# Reading an Interface One Swap at a Time: A Minibinder Against Tse2

The target is the ADP-ribosyltransferase toxin domain of Tse2, a bacterial protein.

Target sequence: MLTSAEIFISDYTELFLDLYRFGNASSPRFDHIRPMKDAIIQNRNGIKYILADGNGISAFSSVPSGKKGTWKLPKGTPLPQGVKLVIDKRPGRENHYMLAPNVTMKLSEFHALMDQVREHAQRIS

The binder is a 64-residue helical minibinder.

Starting design: MTEREIRRFERELKGMSLEELMATRLKYSDEVVEKYPRGSPAWLRAIAKIFIAVDFYNAKEAEQ

Co-folded model of the target and the binder:
């Protein structure tokens, strides 16, 4: 496990806990990466790349009850090679996790990896 | 980073525009990607700076 302040970039190959992500009725929105909020996306000669700087797609170990469009990634969900689970331990963010690229890669490649993760996501509300 | 280093860095970020905060994040993201061995002390310090800069960016953006 690589540690920087209260951020831990883990070497887990599968989720060690249930994680939750808000999306809509049809998708956990793993393909909606907000530039500069979720991750840095660079255009390199017309091809978009996602930078491996520890940031990625947020998910949470707990959610308020009754919120619609909630998706669950069960404990044991495999993480494809190229995706890392980042554990956010900063004060006030103890339930926050991220799924982040392990190396800088084409955005299309990261989306394909996250499609594999999406196959395990279950809408619970 | 030590607590003292964090506070000093935060003081540097406090007066920055969204554009300047983005440039700061990008600088350290490039260093992480291109310059430092994964897991080295320098890599870990740069990762910490990236996350601090992201927090400042998100907070400032939310005010607008």
């Amino acid at each position: 496990m690589l540690t920087s302040a209260e951020i831990f970039i883990s070497d887990y190959t599968e989720l060690f806990l249930d994680l939750y992500r808000f999306g809509n009725a049809s998708s956990p929105r793993f393909d909606h990466i907000r530039p500069m909020k979720d991750a840095i996306i660079q255009n390199r000669n017309g091809i978009k790349y996602i930078l491996a700087d520890g940031n990625g797609i947020s998910a949470f170990s707990s959610v308020p009850s009754g919120k619609k469009g909630t998706w669950k990634l069960p404990k044991g969900t495999p993480l494809p090679q190229g995706v890392k689970l980042v554990i956010d331990k900063r004060p006030g963010r103890e339930n926050h996790y991220m799924l982040a690229p392990n190396v800088t890669m084409k955005l299309s490649e990261f989306h394909a990896l996250m499609d594999q993760v999406r196959e395990h996501a279950q809408r619970i509300s | 980073m030590t607590e003292r280093e964090i506070r000093r860095f935060e003081r540097e970020l406090k007066g920055m525009s969204l554009e300047e905060l983005m440039a700061t994040r990008l600088k350290y993201s490039d260093e992480v990607v291109e310059k430092y061995p994964r897991g080295s002390p320098a890599w870990l310090r740069a990762i910490a700076k990236i996350f601090i800069a992201v927090d400042f960016y998100n907070a400032k953006e939310a005010e607008q």

Structures and binding effects alike are model predictions here, and experiments might show something different.

The starting design lays its second and third helices against the target. From helix 2, R25 forms a salt bridge with the target's D53, hydrogen-bonds to the backbone of M36 and packs against I40, while S29 hydrogen-bonds to D53. From helix 3, F51 sits among the target's I7, G54, N55, R90 and M98. Nearby, D55 pairs with R90 and R93, and further along E61 pairs with K37. W43 covers L2 and I9, and R38, in the loop between the helices, rests on L2. This design is the first template; a variant replaces it only when it ranks better.

## 1. E61A

Q: The binder's E61, on helix 3, forms a salt bridge with the target's K37. Will E61A let the binder engage the target more strongly?

A: No, less strongly, by prediction, and the template stays. The model gives no reliable placement for A61, so no new contacts can be read. The likely reason is charge: alanine has none to offer K37.

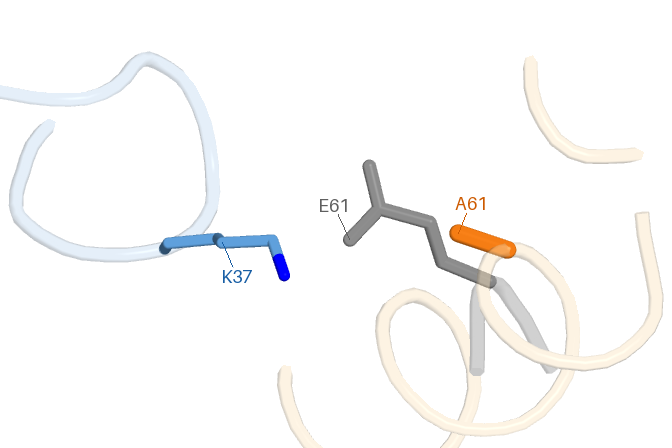
Close-up of E61A beside the target's K37, with the old side chain in gray, the new one in orange and the target's residues in blue. Each close-up shows one of several predicted models, with close polar atoms joined by dashes; the discussion ignores those that don't recur across predictions.

## 2. I50V/E61Q

Q: I50, on helix 3, packs against the target's D53, and E61 pairs with K37. Please excuse the basic question, but what does I50V/E61Q do to affinity for the target?

A: Reduces it, and by a large margin, in the model's estimate. The template is unchanged. Neither new residue is placed with confidence. Glutamine is neutral, so the salt bridge to K37 probably goes, but valine also trims the side chain at 50, and the pair cannot say how the loss divides.

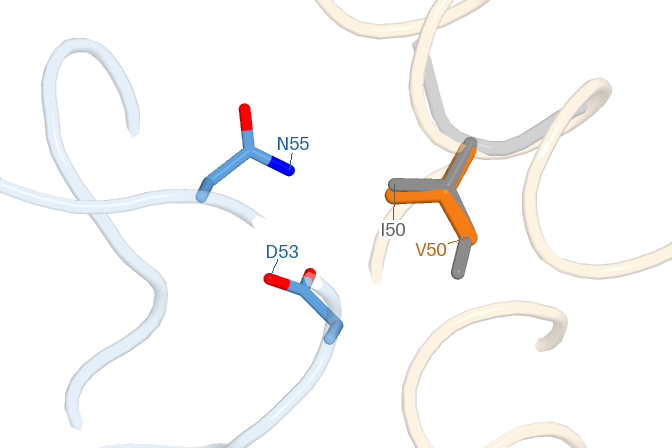
Close-up of I50V, laid onto the earlier design's pose, with the target's D53 and N55.

## 3. R38K

Q: R38, in the loop before helix 3, packs on the target's L2, with its positive charge close to that of K84. Does the R38K variant lose affinity for the target?

A: No, predicted affinity is preserved. It ranks about level with the template, which is therefore kept. K38 hydrogen-bonds to N102, through both that residue's backbone and its side chain. Lysine keeps the positive charge, which may be why the swap costs so little.

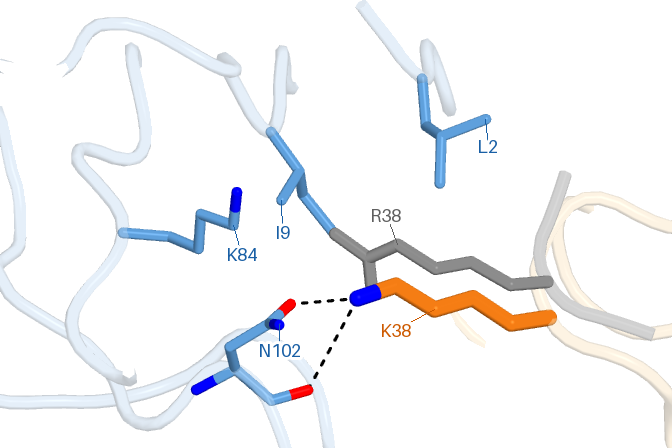
Close-up of R38K with the target's L2, I9, K84 and N102.

## 4. R25K

Q: R25, on helix 2, does three things at once: a salt bridge with the target's D53, a hydrogen bond to the backbone of M36, and packing on I40. Will R25K let the binder engage the target more strongly?

A: No, far less strongly, according to the prediction, and the template stands. K25 has no dependable modelled position. Since lysine is also positive, charge alone seems not to be enough; arginine's larger head group, able to form more hydrogen bonds, probably matters.

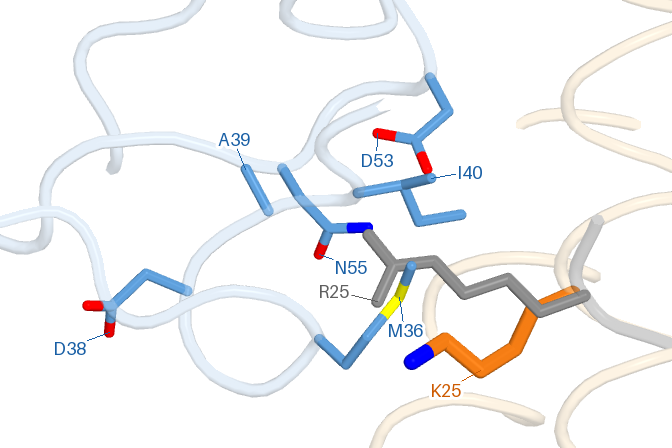
Close-up of R25K with the target's M36, D38, A39, I40, D53 and N55.

## 5. D55E

Q: D55, on helix 3, forms salt bridges with two target arginines, R90 and R93. Please excuse the basic question, but what does D55E do to affinity for the target?

A: Reduces it, the model predicts, so the template does not change. The pose of E55 is too uncertain to interpret. The negative charge is kept, so the extra length of glutamate is the likelier problem.

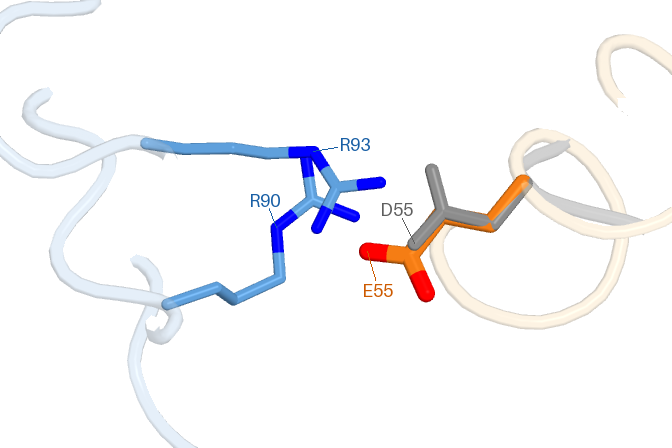
Close-up of D55E, laid onto the earlier design's pose, with the target's R90 and R93.

## 6. A48L

Q: A48, on helix 3, meets the target through its backbone, which hydrogen-bonds to S4. Does the A48L variant lose affinity for the target?

A: No, it gains affinity, by prediction, and becomes the new template. L48 now packs against the target's R90, while the backbone hydrogen bond to S4 is no longer seen. The larger nonpolar side chain presumably covers more of the target's surface than alanine could.

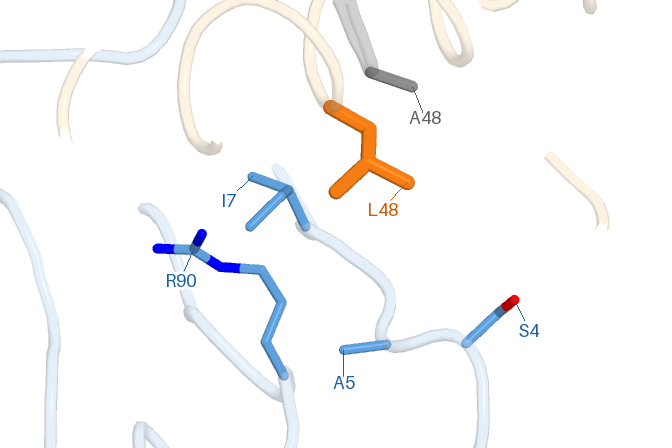
Close-up of A48L with the target's S4, A5, I7 and R90.

## 7. F51Y

Q: F51, on helix 3, packs against the target's I7, G54, N55, R90 and M98. Will F51Y let the binder engage the target more strongly?

A: No, less strongly, in the computed ranking, and the template with L48 is retained. Yet Y51 keeps all of those contacts, adds V86 and hydrogen-bonds to the backbone of G54. Elsewhere, V32 gains packing on D53, while I47 loses its packing on I7. The contact list does not really explain the drop; one possibility is the cost of placing a polar hydroxyl in a largely nonpolar setting.

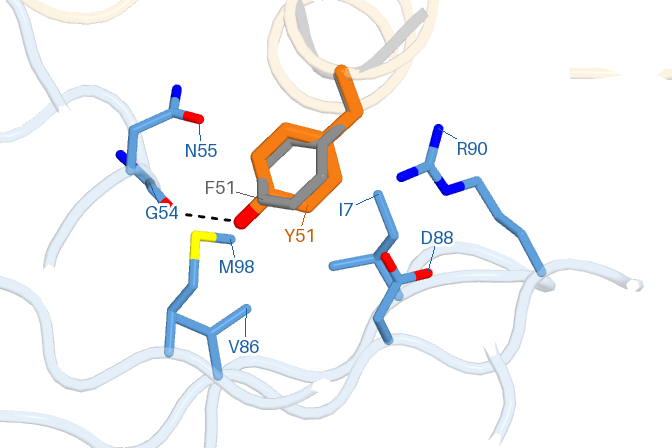
Close-up of F51Y with the target's I7, G54, N55, V86, D88, R90 and M98.

## 8. I6Q/E61Q

Q: I6, on helix 1, makes only marginal contact with the target's S4, while E61 holds its salt bridge with K37. Please excuse the basic question, but what does I6Q/E61Q do to affinity for the target?

A: Reduces it greatly, by prediction, leaving the template in place. The model does not settle on a position for either glutamine. Losing the negative charge opposite K37 is a plausible part of the cause, but the share due to I6Q remains open.

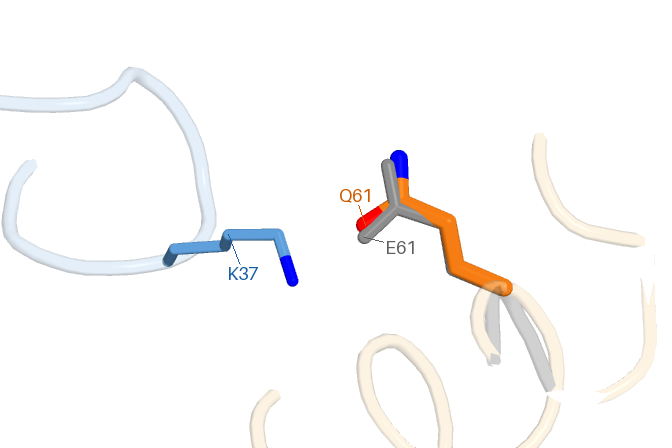
Close-up of E61Q, laid onto the earlier design's pose, with the target's K37.

## 9. I47N

Q: I47, on helix 3, packs against the target's I7 and D53. Does the I47N variant lose affinity for the target?

A: Yes, much of the predicted affinity is lost, and the template holds. N47 cannot be placed with any certainty. Asparagine is smaller and polar, so it is probably a poor partner for the nonpolar I7.

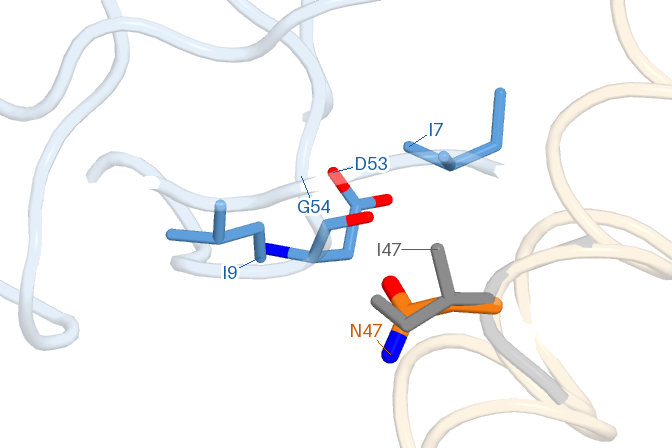
Close-up of I47N, laid onto the earlier design's pose, with the target's I7, I9, D53 and G54.

## 10. E34D/N58Y

Q: E34, on helix 2, only grazes the target's R44, and N58, on helix 3, only grazes K37. Will E34D/N58Y let the binder engage the target more strongly?

A: No, about as strongly, the model estimates, so the template is kept. Y58 packs on K37 and hydrogen-bonds to its backbone, whereas D34 has no lasting contact with the target. The added contacts at 58 bring no visible net gain, and the pairing could be hiding a small effect from either swap.

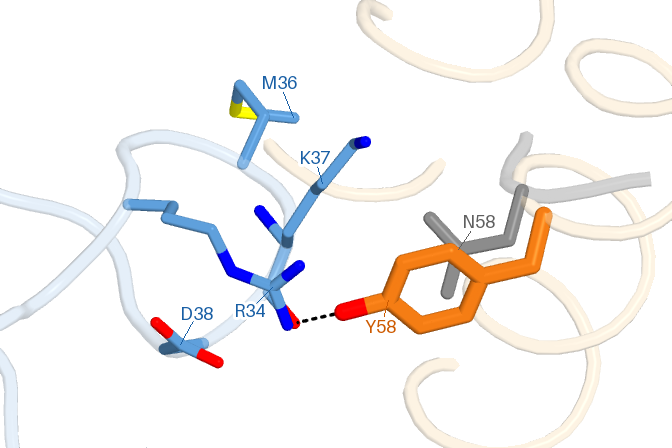
Close-up of N58Y with the target's R34, M36, K37 and D38.

## 11. N58K

Q: The same N58, at the edge of K37, is now changed alone. Please excuse the basic question, but what does N58K do to affinity for the target?

A: Raises it, by prediction, and the variant becomes the new template. K58 packs along K37, although its charge lies near the like charge of R34. Around it, L26 gains packing on M36, V32 on D53 and Y57 on K37, while R25 loses its packing on M36. Charge would argue against this swap, so the long side chain's packing is the likelier benefit, though the contacts do not settle it.

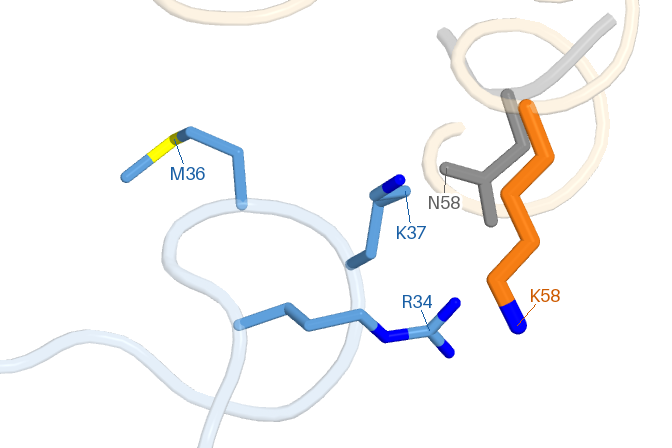
Close-up of N58K with the target's R34, M36 and K37.

## 12. V54Q

Q: V54, on helix 3, packs on the target's K37. Does the V54Q variant lose affinity for the target?

A: Yes, predicted affinity falls sharply, and the template remains. Q54 hydrogen-bonds to N55, and the backbone of F51 gains a hydrogen bond to R90. Against that, I47 loses D53, and Y57 loses both M36 and K37. The new polar contacts apparently do not repay the lost packing.

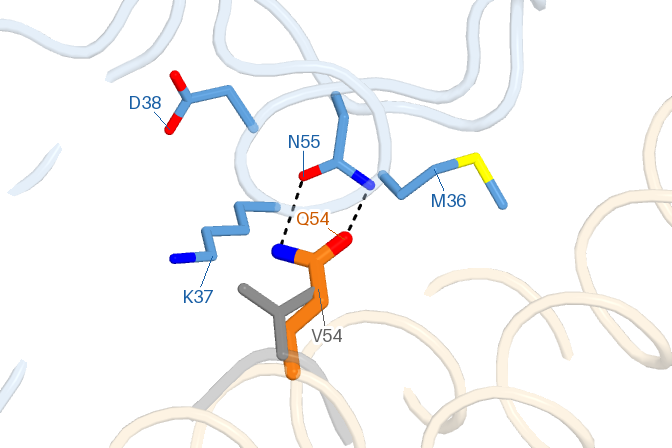
Close-up of V54Q with the target's M36, K37, D38 and N55.

## 13. M22E/I50T

Q: M22, on helix 2, packs on the target's M36, and I50, on helix 3, packs on D53. Will M22E/I50T let the binder engage the target more strongly?

A: Yes, more strongly, in the model's view, and this variant is the new template. E22 still packs on M36, and T50 hydrogen-bonds to N55. Also gained are packing by I6 on E6, R25 on M36 and R38 on L2; I47 loses D53 and F51 loses R90. Threonine's hydroxyl may suit the polar N55, but the swaps came together and the credit cannot be divided.

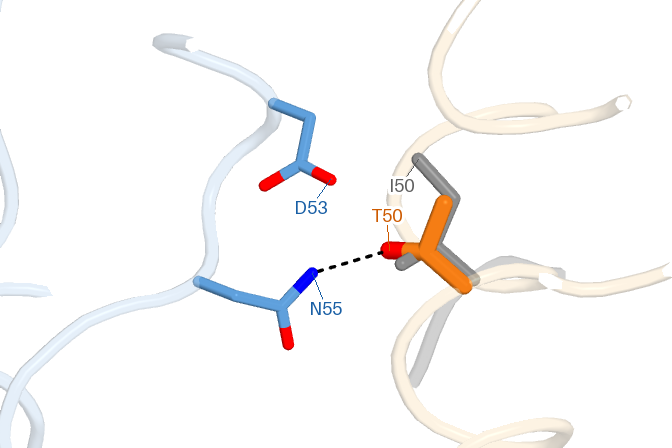
Close-up of I50T with the target's D53 and N55.

## 14. E22Q/Y57R

Q: E22 packs on the target's M36, and Y57, on helix 3, packs on M36 and K37. Please excuse the basic question, but what does E22Q/Y57R do to affinity for the target?

A: Reduces it heavily, by prediction, so the template is untouched. No convincing position emerges for either new side chain. Y57R gives up an aromatic ring that covered two target residues, which may be the larger loss, but the pair does not isolate it.

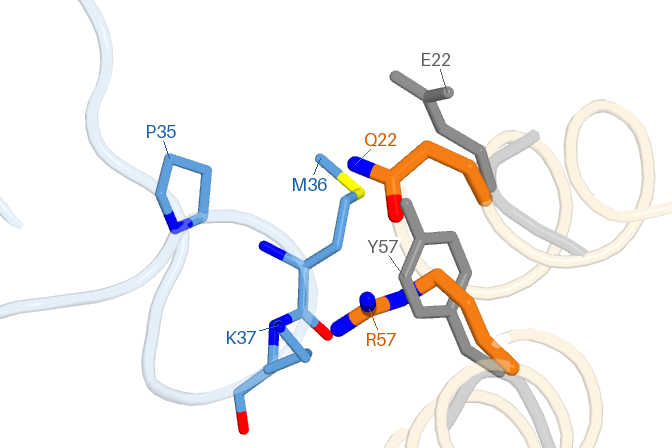
Close-up of Y57R and E22Q, laid onto the earlier design's pose, with the target's P35, M36 and K37.

## 15. R25M/F51L

Q: R25 holds D53 by a salt bridge, hydrogen-bonds to the backbone of M36 and packs on M36 and I40. F51 packs among I7, G54, N55, V86 and M98. Does the R25M/F51L variant lose affinity for the target?

A: Yes, a great deal of affinity is lost in the prediction, and the template stays. The modelled positions of M25 and L51 are not trustworthy. Methionine has no charge for D53 and leucine has no aromatic ring, so both swaps may contribute.

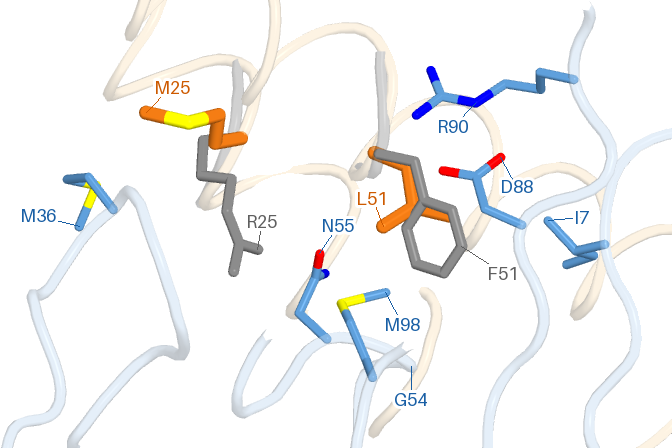
Close-up of F51L and R25M, laid onto the earlier design's pose, with the target's I7, M36, G54, N55, D88, R90 and M98.

## 16. M1L/L48N

Q: M1, at the binder's start, just brushes the target's E6, while L48 packs on E6 and R90. Will M1L/L48N let the binder engage the target more strongly?

A: No, less strongly, as computed, and the template is retained. N48 packs on I7 and hydrogen-bonds to its backbone, and L1 lightly touches T3 and S4. F51 regains R90, but I6 loses E6, and both R38 and W43 lose L2. Asparagine's smaller, polar side chain probably covers less than leucine's, though M1L was changed too.

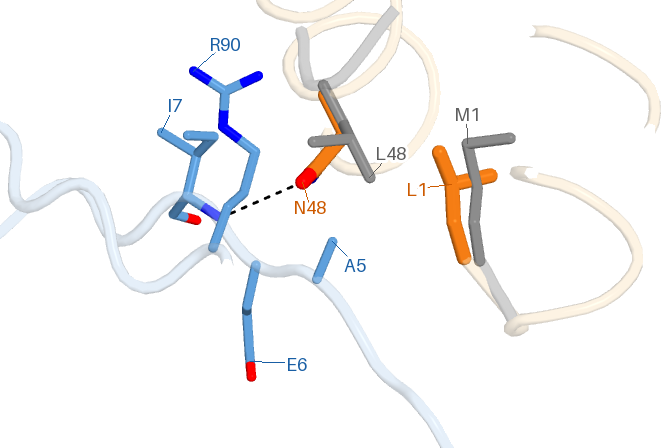
Close-up of L48N and M1L with the target's A5, E6, I7 and R90.

## 17. S29P

Q: S29, on helix 2, packs on the target's D53 and hydrogen-bonds to it. Please excuse the basic question, but what does S29P do to affinity for the target?

A: Reduces it severely, by prediction, and the template persists. P29 has no pose worth interpreting. Proline lacks the hydroxyl and tends to disrupt helices, so the swap may harm both the contact and the helix that carries it.

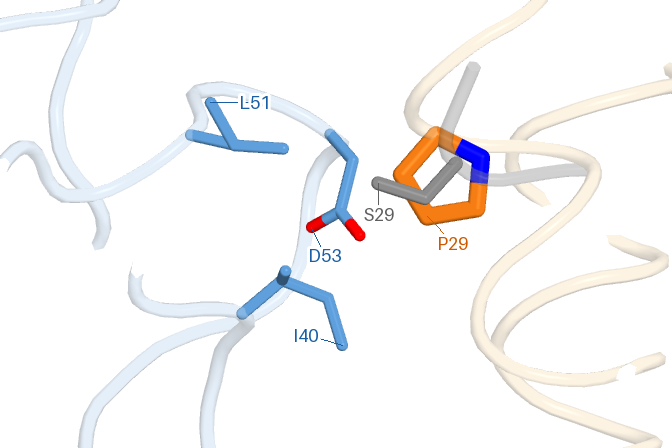
Close-up of S29P, laid onto the earlier design's pose, with the target's I40, L51 and D53.

## 18. T50E/V54H

Q: T50 hydrogen-bonds to the target's N55, and V54, one helical turn on, packs on K37. Does the T50E/V54H variant lose affinity for the target?

A: Yes, predicted affinity drops by a large amount, and the template is kept. Neither E50 nor H54 is confidently positioned. Glutamate would bring a negative charge into the neighborhood of D53, a plausible source of repulsion, but V54H could be just as costly.

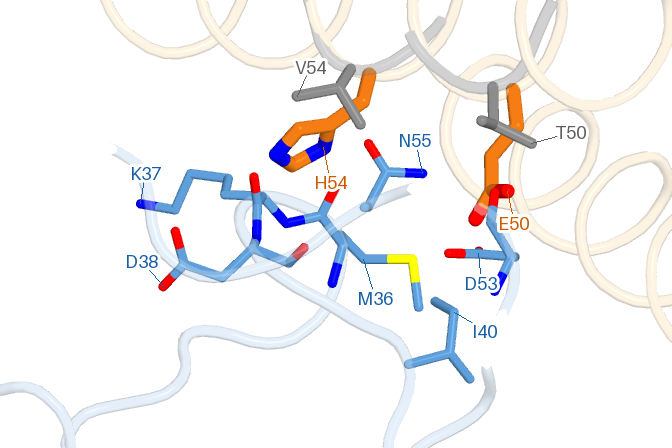
Close-up of V54H and T50E, laid onto the earlier design's pose, with the target's M36, K37, D38, I40, D53 and N55.

## The final design

The best design is the template from variant 13, carrying M22E, A48L, I50T and N58K. It is predicted to bind far better than the starting design, and its modelled interface is confident.

Final design: MTEREIRRFERELKGMSLEELEATRLKYSDEVVEKYPRGSPAWLRAILKTFIAVDFYKAKEAEQ

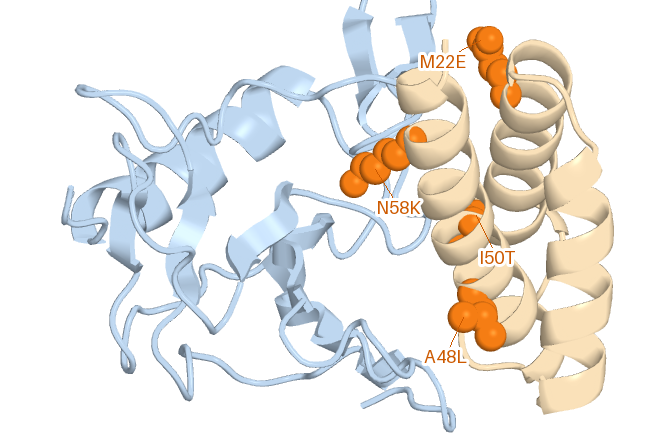
The whole final complex, with the target in pale blue, the binder in pale orange and the side chains that differ from the start as orange spheres.

## What this target wants from a binder

The predictions favor matched charge at three places. Position 25 wants arginine for the target's D53 and the M36 backbone; lysine alone fell far short. Position 55 wants aspartate for R90 and R93, with glutamate ranking worse. Position 61 wants glutamate for K37: alanine alone was worse, and glutamine appeared only in pairs that failed badly.

Between these charges, the predictions favor snug nonpolar packing. Phenylalanine suits position 51, isoleucine 47 and valine 54. Leucine improved on alanine at 48, and asparagine there, tried alongside M1L, was worse. Tyrosine looks useful at 57, though its replacement was tested only in a pair.

Small polar groups have their place too. Serine at 29 serves D53, and threonine at 50 reaches N55, though threonine arrived together with M22E. Position 38 accepts arginine or lysine about equally, and lysine at 58 helps despite the positive charges nearby.

What to avoid, on these predictions, is proline at 29, polar replacements at 47 and 54, and any assumption that a new hydrogen bond pays for lost packing. F51Y and V54Q each gained one and still ranked lower.